# Substitutions in a minibinder against a bacteriophage CI repressor

The target is a bacteriophage CI repressor from Aliidiomarina.

Target sequence: MKNKQNKPQLTSEIKSVYIDLDQAMERLALLAGTQRPTEIMRWMGLGSSTYTNWKRNNSVPYRTIVCTLLDKGISLDAFFSPKSRLKVPDELVLAERSTHYDEESYQDDIIRAAIESKKFLERAGLPEKELYIKFLVDIWMLSRGEILADHGVQNALVEHFNRLEASAAG

Starting binder sequence: DIDEYASLIVDFLELLAQRYLPPADDDGNGNGGNGDRIFAFAEKAYRRFRRRFRSYAESSAARRVYRYLRRYRRRRRA

A model of the two together, with the target as the first chain:
């Protein structure tokens, strides 16, 4: 009877710098949008007890993670980088939906958003800080100004900006 | 230490989530487009600014925003 011999796999210097299970789960939680392991397993398409088995064995299921990331179009380098700069673009996290802007409409929208943002700050008696204008323009562009017409949103914005002004004065 | 823009976004979205979630208007009347439109906006904003949230996101505030949005989404499914 011939003995079965495992050939030793080369351990590279890269293998000494890898993520542990807790780090892997933390990164998977960011991608799945949940901290609950059972929900992360569901996001990966796995049974609810799978994490318990990984934890008991203190093992990182690299093959399963790689397959999940490839199936979802997520960069392996972004996930496994030891520098803890997980760069998951918003478009990869979101379904494949593109917001299409033609260039002429985009310029007009930006100009209008800036004008409306300045008017908002003037009416509220707030300073026209670049930070506030930048934020209001971003909010405007998400809904073409629709959300800024809501009085509840307007009041929340004023309250928030006033709180920031009070903090800066201290 | 704290990115002012990230703080501004996260705190505002938390304000919207808090205001939106507690007064569940159960009549199912889409008449004003109010609660559902604000939720759709908040979810869209969270996804758009997730990169900035990630640099701030190890904070408890960003996790609270995510929990509010997830809780509302579950209530809508029911």
């Amino acid at each position: 009877m011939k003995n079965k011999q495992n050939k030793p796999q080369l351990t590279s210097e890269i293998k000494s710098v890898y993520i542990d299970l807790d780090q892997a789960m933390e990164r998977l939680a960011l991608l799945a949008g949940t901290q609950r392991p059972t929900e992360i397993m569901r996001w990966m398409g796995l049974g609810s007890s799978t994490y318990t088995n990984w934890k008991r064995n203190n093992s990182v299921p690299y093959r399963t993670i790689v397959c999940t990331l490839l199936d979802k179009g997520i960069s392996l380098d972004a996930f496994f980088s030891p520098k803890s700069r997980l760069k998951v673009p918003d478009e990869l996290v979101l379904a494949e939906r593109s917001t299409h802007y033609d260039e002429e409409s985009y310029q007009d929208d930006i100009i209008r958003a800036a004008i409306e943002s300045k008017k908002f700050l003037e009416r509220a008696g707030l300073p026209e800080k670049e930070l506030y204008i930048k934020f209001l323009v971003d909010i405007w562009m998400l809904s073409r100004g629709e959300i800024l017409a809501d009085h509840g949103v307007q009041n929340a914005l004023v309250e928030h900006f006033n709180r920031l002004e009070a903090s800066a004065a201290g | 230490d704290i990115d002012e823009y990230a703080s501004l976004i996260v705190d505002f979205l938390e304000l919207l989530a808090q205001r939106y979630l507690p007064p569940a208007d159960d009549d199912g009347n889409g008449n004003g487009g109010n609660g559902d439109r604000i939720f759709a906006f908040a979810e869209k904003a969270y996804r758009r600014f997730r990169r900035r949230f990630r640099s701030y996101a190890e904070s408890s505030a960003a996790r609270r925003v995510y929990r509010y949005l997830r809780r509302y989404r579950r209530r809508r499914r029911a």

All structures and effects on binding described here are computed, and none is measured.

## Helix 2 and the surface around target Leu142

Ala45Lys renders the binder less potent at binding the target, according to the prediction. Ala45, on the binder's second helix, only grazes target Leu142, and with lysine in its place the complex cannot be modelled with confidence. A long, charged side chain is probably hard to accommodate beside this leucine. The starting design remains the baseline.

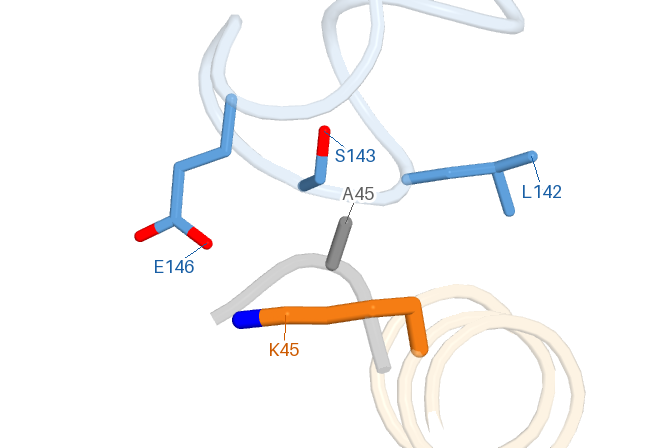
Ala45Lys near target Leu142, Ser143 and Glu146, with the old side chain in gray, the new one in orange and the target's residues in blue. Dashes in these pictures mark polar contacts in a single prediction; the discussion ignores those that don't recur across predictions.

For this binder, Phe41Arg is predicted to hinder binding. One helical turn before Ala45, the phenylalanine rests against target Ile139, Leu142 and Ile147, an aliphatic patch well suited to an aromatic ring. The arginine variant has no reliable placement, but a charged group would be expected to cover this patch poorly, and Phe41 is retained.

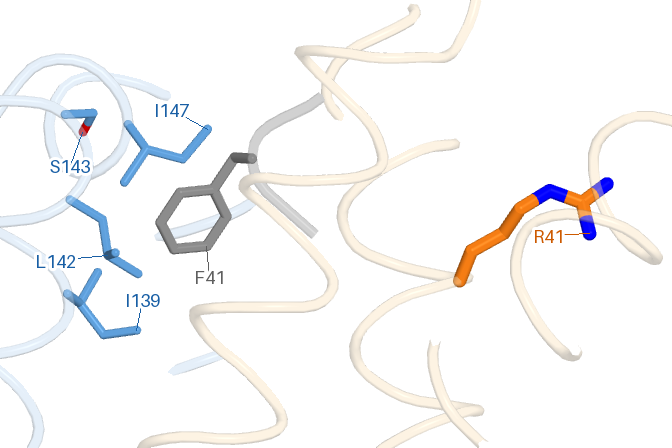
Phe41Arg, superimposed on the baseline pose, with target Ile139, Leu142, Ser143 and Ile147.

The Phe49Gln variant engages the target less strongly in the model than the baseline does. Binder Phe49, further along helix 2, lies against target Asp138. Glutamine could in principle form a hydrogen bond with that residue, but the variant's pose is too uncertain to show one. The ring may contribute bulk or support the binder's fold, and the substitution is set aside.

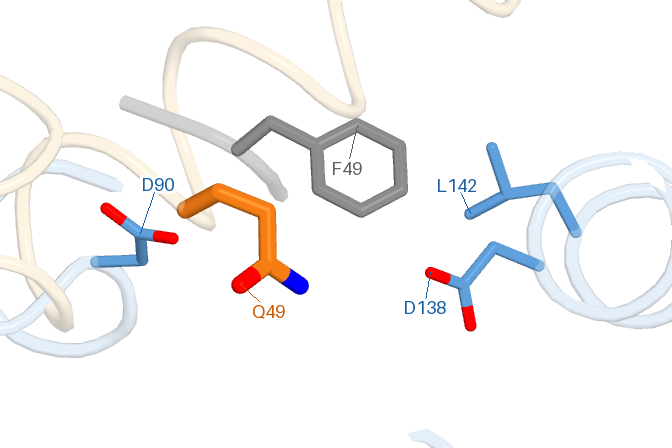
Phe49Gln, superimposed on the baseline pose, with target Asp90, Asp138 and Leu142.

## The polar margin and the aliphatic patch

Arg19Met leaves the binder neither more nor less potent in predicted binding. Arg19, late in helix 1, forms a salt bridge with target Glu159 that methionine cannot make. The bridge may therefore contribute little, as is common for ion pairs near solvent, although the variant's uncertain pose makes this tentative. The baseline keeps arginine.

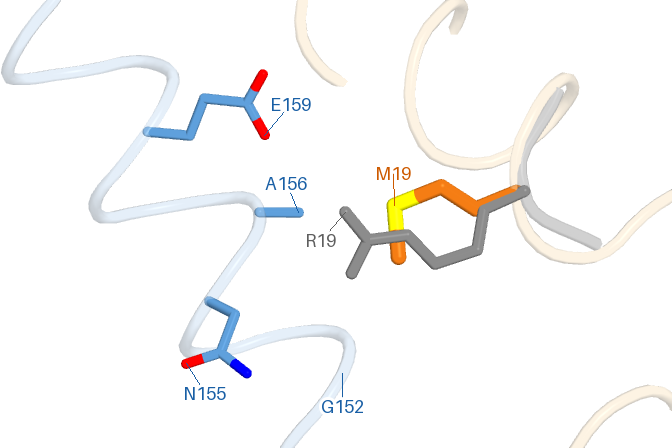
Arg19Met, superimposed on the baseline pose, with target Gly152, Asn155, Ala156 and Glu159.

Phe41Lys hinders binding in the prediction. Like arginine, lysine replaces the ring on target Ile139, Leu142 and Ile147 with a flexible, positively charged chain, and again no dependable pose emerges. Together the two variants suggest that this patch needs nonpolar cover, even with target Glu146 nearby. Phe41 stays.

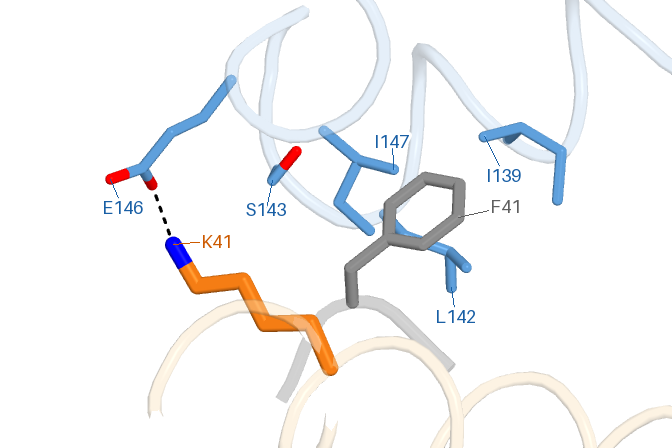
Phe41Lys with target Ile139, Leu142, Ser143, Glu146 and Ile147.

## The loop after helix 2

The Arg54His variant is predicted to engage the target about as strongly as the baseline. Neither residue makes a persistent contact with the target from this binder loop, which plausibly explains the tolerance. The pose shifts and binder Phe12 reaches target Ile139, but with no net benefit, so the substitution is not carried forward.

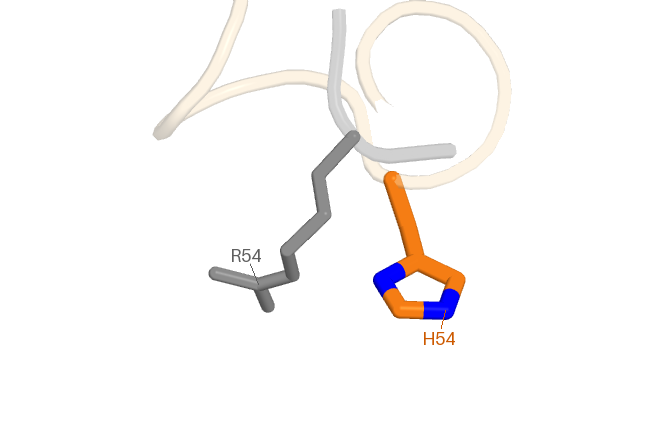
Arg54His, with the baseline binder superimposed on the new pose and no target residue close enough to be drawn.

## Helix 1 between target Phe135 and His160

Asp11Gly renders the binder more potent in modelled binding. Asp11, in helix 1, lies against target His160, whereas glycine scarcely reaches it. The binder repositions so that its Phe12 gains a backbone hydrogen bond with His160 and its Leu15 settles against the same histidine, while binder Phe49 leaves target Asp138. Glycine usually destabilizes a helix, but here removing the side chain appears to let neighbouring residues approach the target. This variant becomes the baseline.

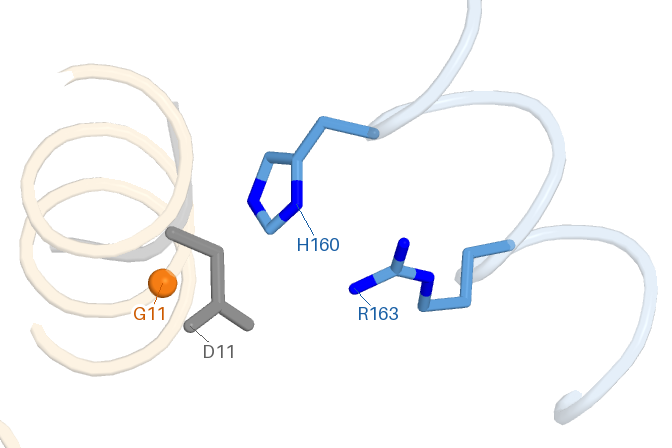
Asp11Gly with target His160 and Arg163.

For this binder, Tyr5Asn is computed to be roughly binding-neutral. Near the start of helix 1, Tyr5 covers target Leu131, Lys134 and Phe135 and forms a hydrogen bond with Asp138. The shorter asparagine only brushes these residues, and the pose shifts. The contacts do not explain why their loss costs so little. Tyrosine remains in the baseline.

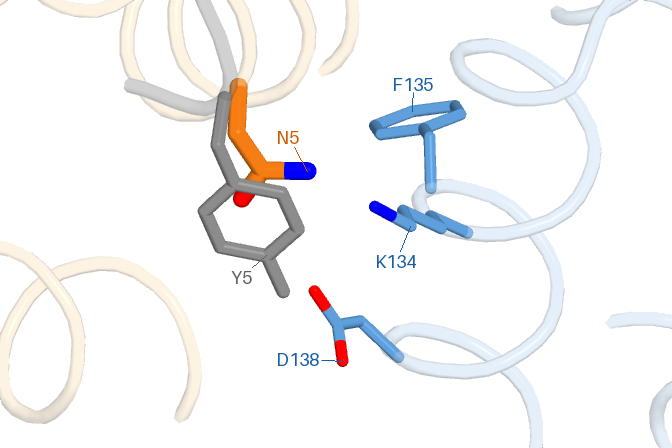
Tyr5Asn, with the baseline binder superimposed on the new pose, beside target Lys134, Phe135 and Asp138.

The Leu8Asp + Gly11Asp + Phe41Val variant is predicted to engage the target far less strongly than the baseline. Binder Leu8 sits among target Leu131, Tyr132, Phe135, Phe161 and Leu164, a hydrophobic pocket where a carboxylate would be costly to bury. Gly11Asp reverses the earlier gain beside His160, and valine offers less surface than phenylalanine to Ile139, Leu142 and Ile147. The complex has no trustworthy pose, and the loss cannot be divided among the substitutions. None is kept.

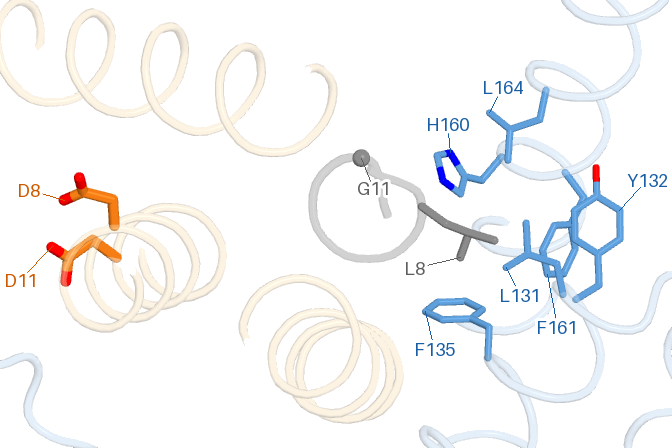
Leu8Asp + Gly11Asp, superimposed on the baseline pose, with target Leu131, Tyr132, Phe135, His160, Phe161 and Leu164.

Ile9Phe makes the binder far more potent at binding the target in the prediction. Both side chains contact target Phe135 from helix 1, but phenylalanine presents a larger, flat surface that can pair with another aromatic ring. The pose also adjusts, bringing binder Leu16 against target Val153. Better aromatic packing and the new seating of the helix may both contribute. Phe9 joins Gly11 in the baseline.

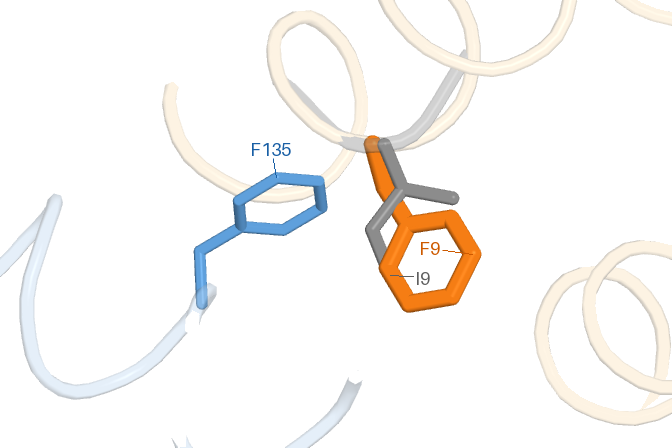
Ile9Phe, with the previous baseline superimposed on the new pose, beside target Phe135.

Phe12Met is predicted to hinder binding. Binder Phe12 occupies the middle of the helix 1 interface, against target Phe135, Ile139, Ala156, Leu157 and His160. Methionine preserves the backbone hydrogen bond with His160 but no longer packs against that residue or Ala156, and in the shifted pose binder Leu15 parts from target Glu159. Hydrophobicity alone seems insufficient where the shape of the phenyl ring fits, and Phe12 is retained.

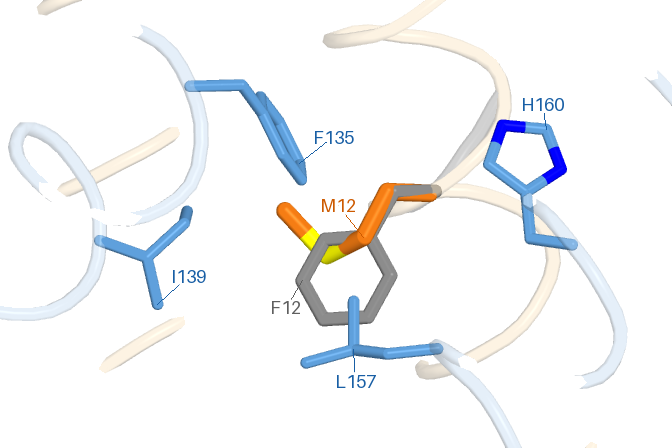
Phe12Met, with the baseline binder superimposed on the new pose, among target Phe135, Ile139, Leu157 and His160.

## The start of helix 2 and target Asp150

The Asn34Ser + Arg37Gln + Ala40Leu variant engages the target more strongly in the model than the baseline does. Binder residue 34 only skims target Asp150 as either asparagine or serine, and residue 40 has no lasting target contact in either form. Glutamine at 37 gives up the arginine's salt bridge with Asp150 and lightly touches Glu146, Ile147 and Asp150.

Elsewhere, binder Tyr20 gains packing against target Asn155 and Ala156 and a hydrogen bond with Glu159, while Phe12 leaves target Ile139 and Leu16 leaves Val153. The local contacts do not account for the improvement, and no single substitution can be credited. All three enter the baseline.

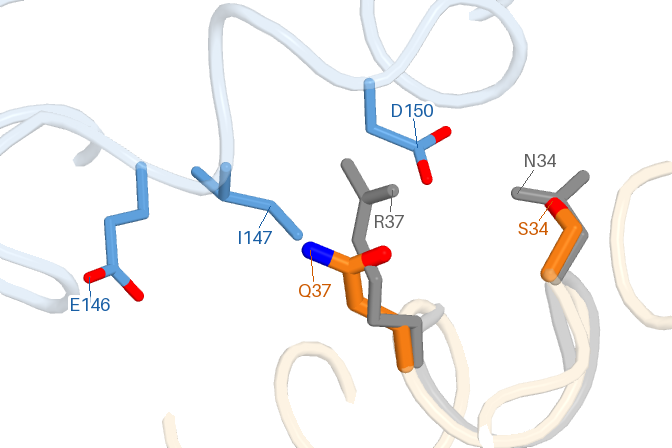
Asn34Ser + Arg37Gln, with the previous baseline superimposed on the new pose, near target Glu146, Ile147 and Asp150.

## The hydrophobic centre and its borders

Leu8Ile renders the binder less potent in predicted binding. Isoleucine keeps the contacts with target Leu131, Phe135 and Leu164 and the backbone hydrogen bond with His160, but loses Tyr132. Binder Phe12 and Leu16 regain target Ile139 and Val153, while binder Tyr20 trades its contacts with Asn155, Ala156 and Glu159 for a hydrogen bond to the Gly152 backbone. Because isoleucine branches closer to the main chain, it probably fills the pocket less well. Leu8 stays.

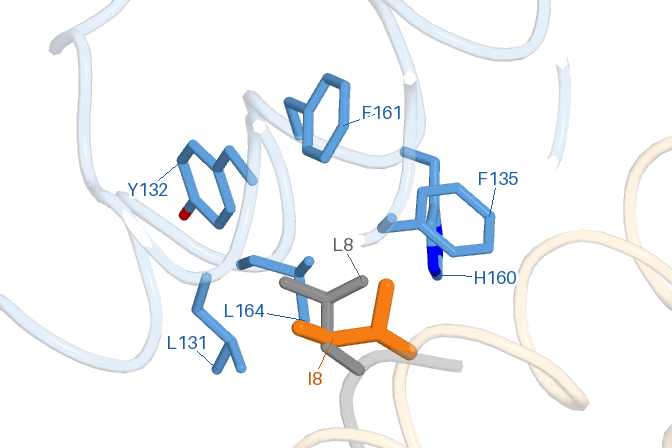
Leu8Ile among target Leu131, Tyr132, Phe135, His160, Phe161 and Leu164.

For this binder, Phe12Trp + Ala45Met + Arg51Leu is predicted to hinder binding severely. Tryptophan extends to target Ile139 and Val153, but the backbone hydrogen bond with His160 disappears. Methionine at 45 presses against target Phe135 and Leu142, while leucine at 51, also on helix 2, loses the arginine's contacts with target Leu31 and Pro89. Binder Tyr20 also disengages from target Asn155 and Glu159. The larger side chains may overfill the interface, although their effects cannot be separated from that of Arg51Leu. The baseline is unchanged.

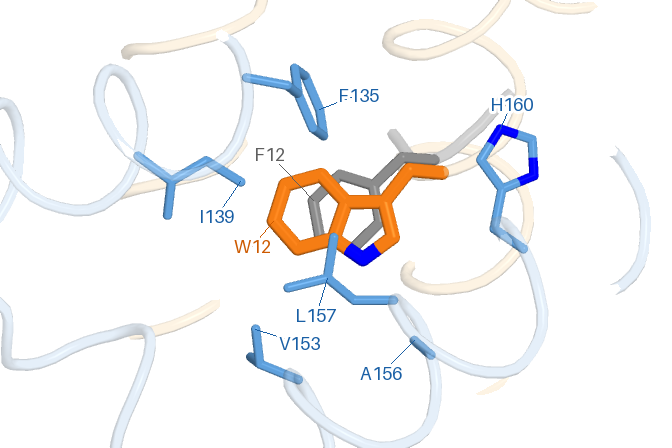
Phe12Trp, with the baseline binder superimposed on the new pose, among target Phe135, Ile139, Val153, Ala156, Leu157 and His160.

The Tyr20Phe + Phe39Tyr + Arg70Ala variant is expected to engage the target about as strongly as the baseline. In the loop after helix 1, phenylalanine at 20 keeps target Gly152 but loses Asn155 and Ala156 and, lacking a hydroxyl, the hydrogen bond with Glu159. Residue 39 on helix 2 makes no consistent target contact either way. Arg70Ala, on helix 3, removes both packing and a like-charge approach to target Arg42. As the pose shifts, binder Phe12 gains target Ile139 and binder Ile38 leaves target Asp150. These effects may cancel or may each be small, and the variant is not adopted.

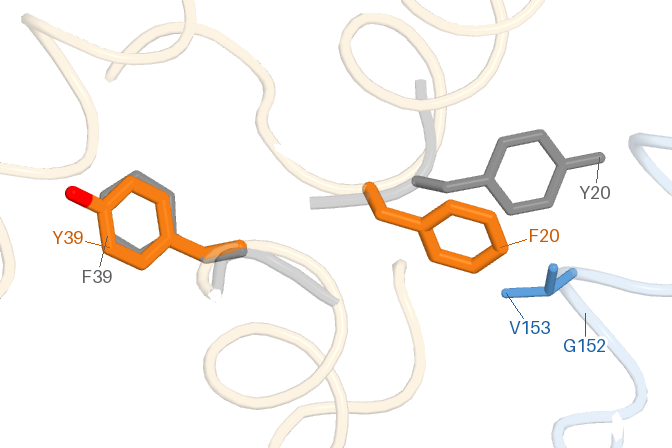
Tyr20Phe + Phe39Tyr, with the baseline binder superimposed on the new pose, near target Gly152 and Val153.

## What the target asks of a binder

The best design carries Ile9Phe + Asp11Gly + Asn34Ser + Arg37Gln + Ala40Leu. It is predicted to bind far better than the starting design, and its interface is modelled with confidence.

Final binder sequence: DIDEYASLFVGFLELLAQRYLPPADDDGNGNGGSGDQIFLFAEKAYRRFRRRFRSYAESSAARRVYRYLRRYRRRRRA

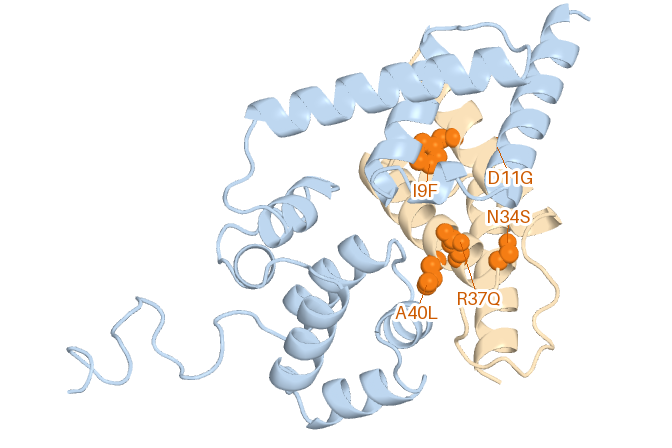
The final complex, with the target in pale blue, the binder in pale orange and the side chains that differ from the start as orange spheres.

The predictions favor a hydrophobic interface of closely matched shape, carried by binder positions 8, 9, 12 and 41. They prefer leucine at 8 in the pocket lined by target Leu131, Tyr132 and Leu164, phenylalanine at 9 against Phe135, phenylalanine at 12 between Phe135 and His160, and phenylalanine at 41 over Ile139, Leu142 and Ile147. Glycine is favored over aspartate at 11, apparently leaving room for target His160. Alanine at 45 and phenylalanine at 49 outperform lysine and glutamine, respectively, the latter comparison made only in the starting design.

The margins appear more permissive. Positions 5, 19 and 54 each tolerate the replacement tested, and the salt bridge at 37 can be surrendered within a favorable combination. The predictions argue against positive charge at 41 or 45 and against even the conservative replacements Leu8Ile and Phe12Met. On the weaker evidence of combined substitutions, they also discourage aspartate at 8 and added bulk at 12 and 45.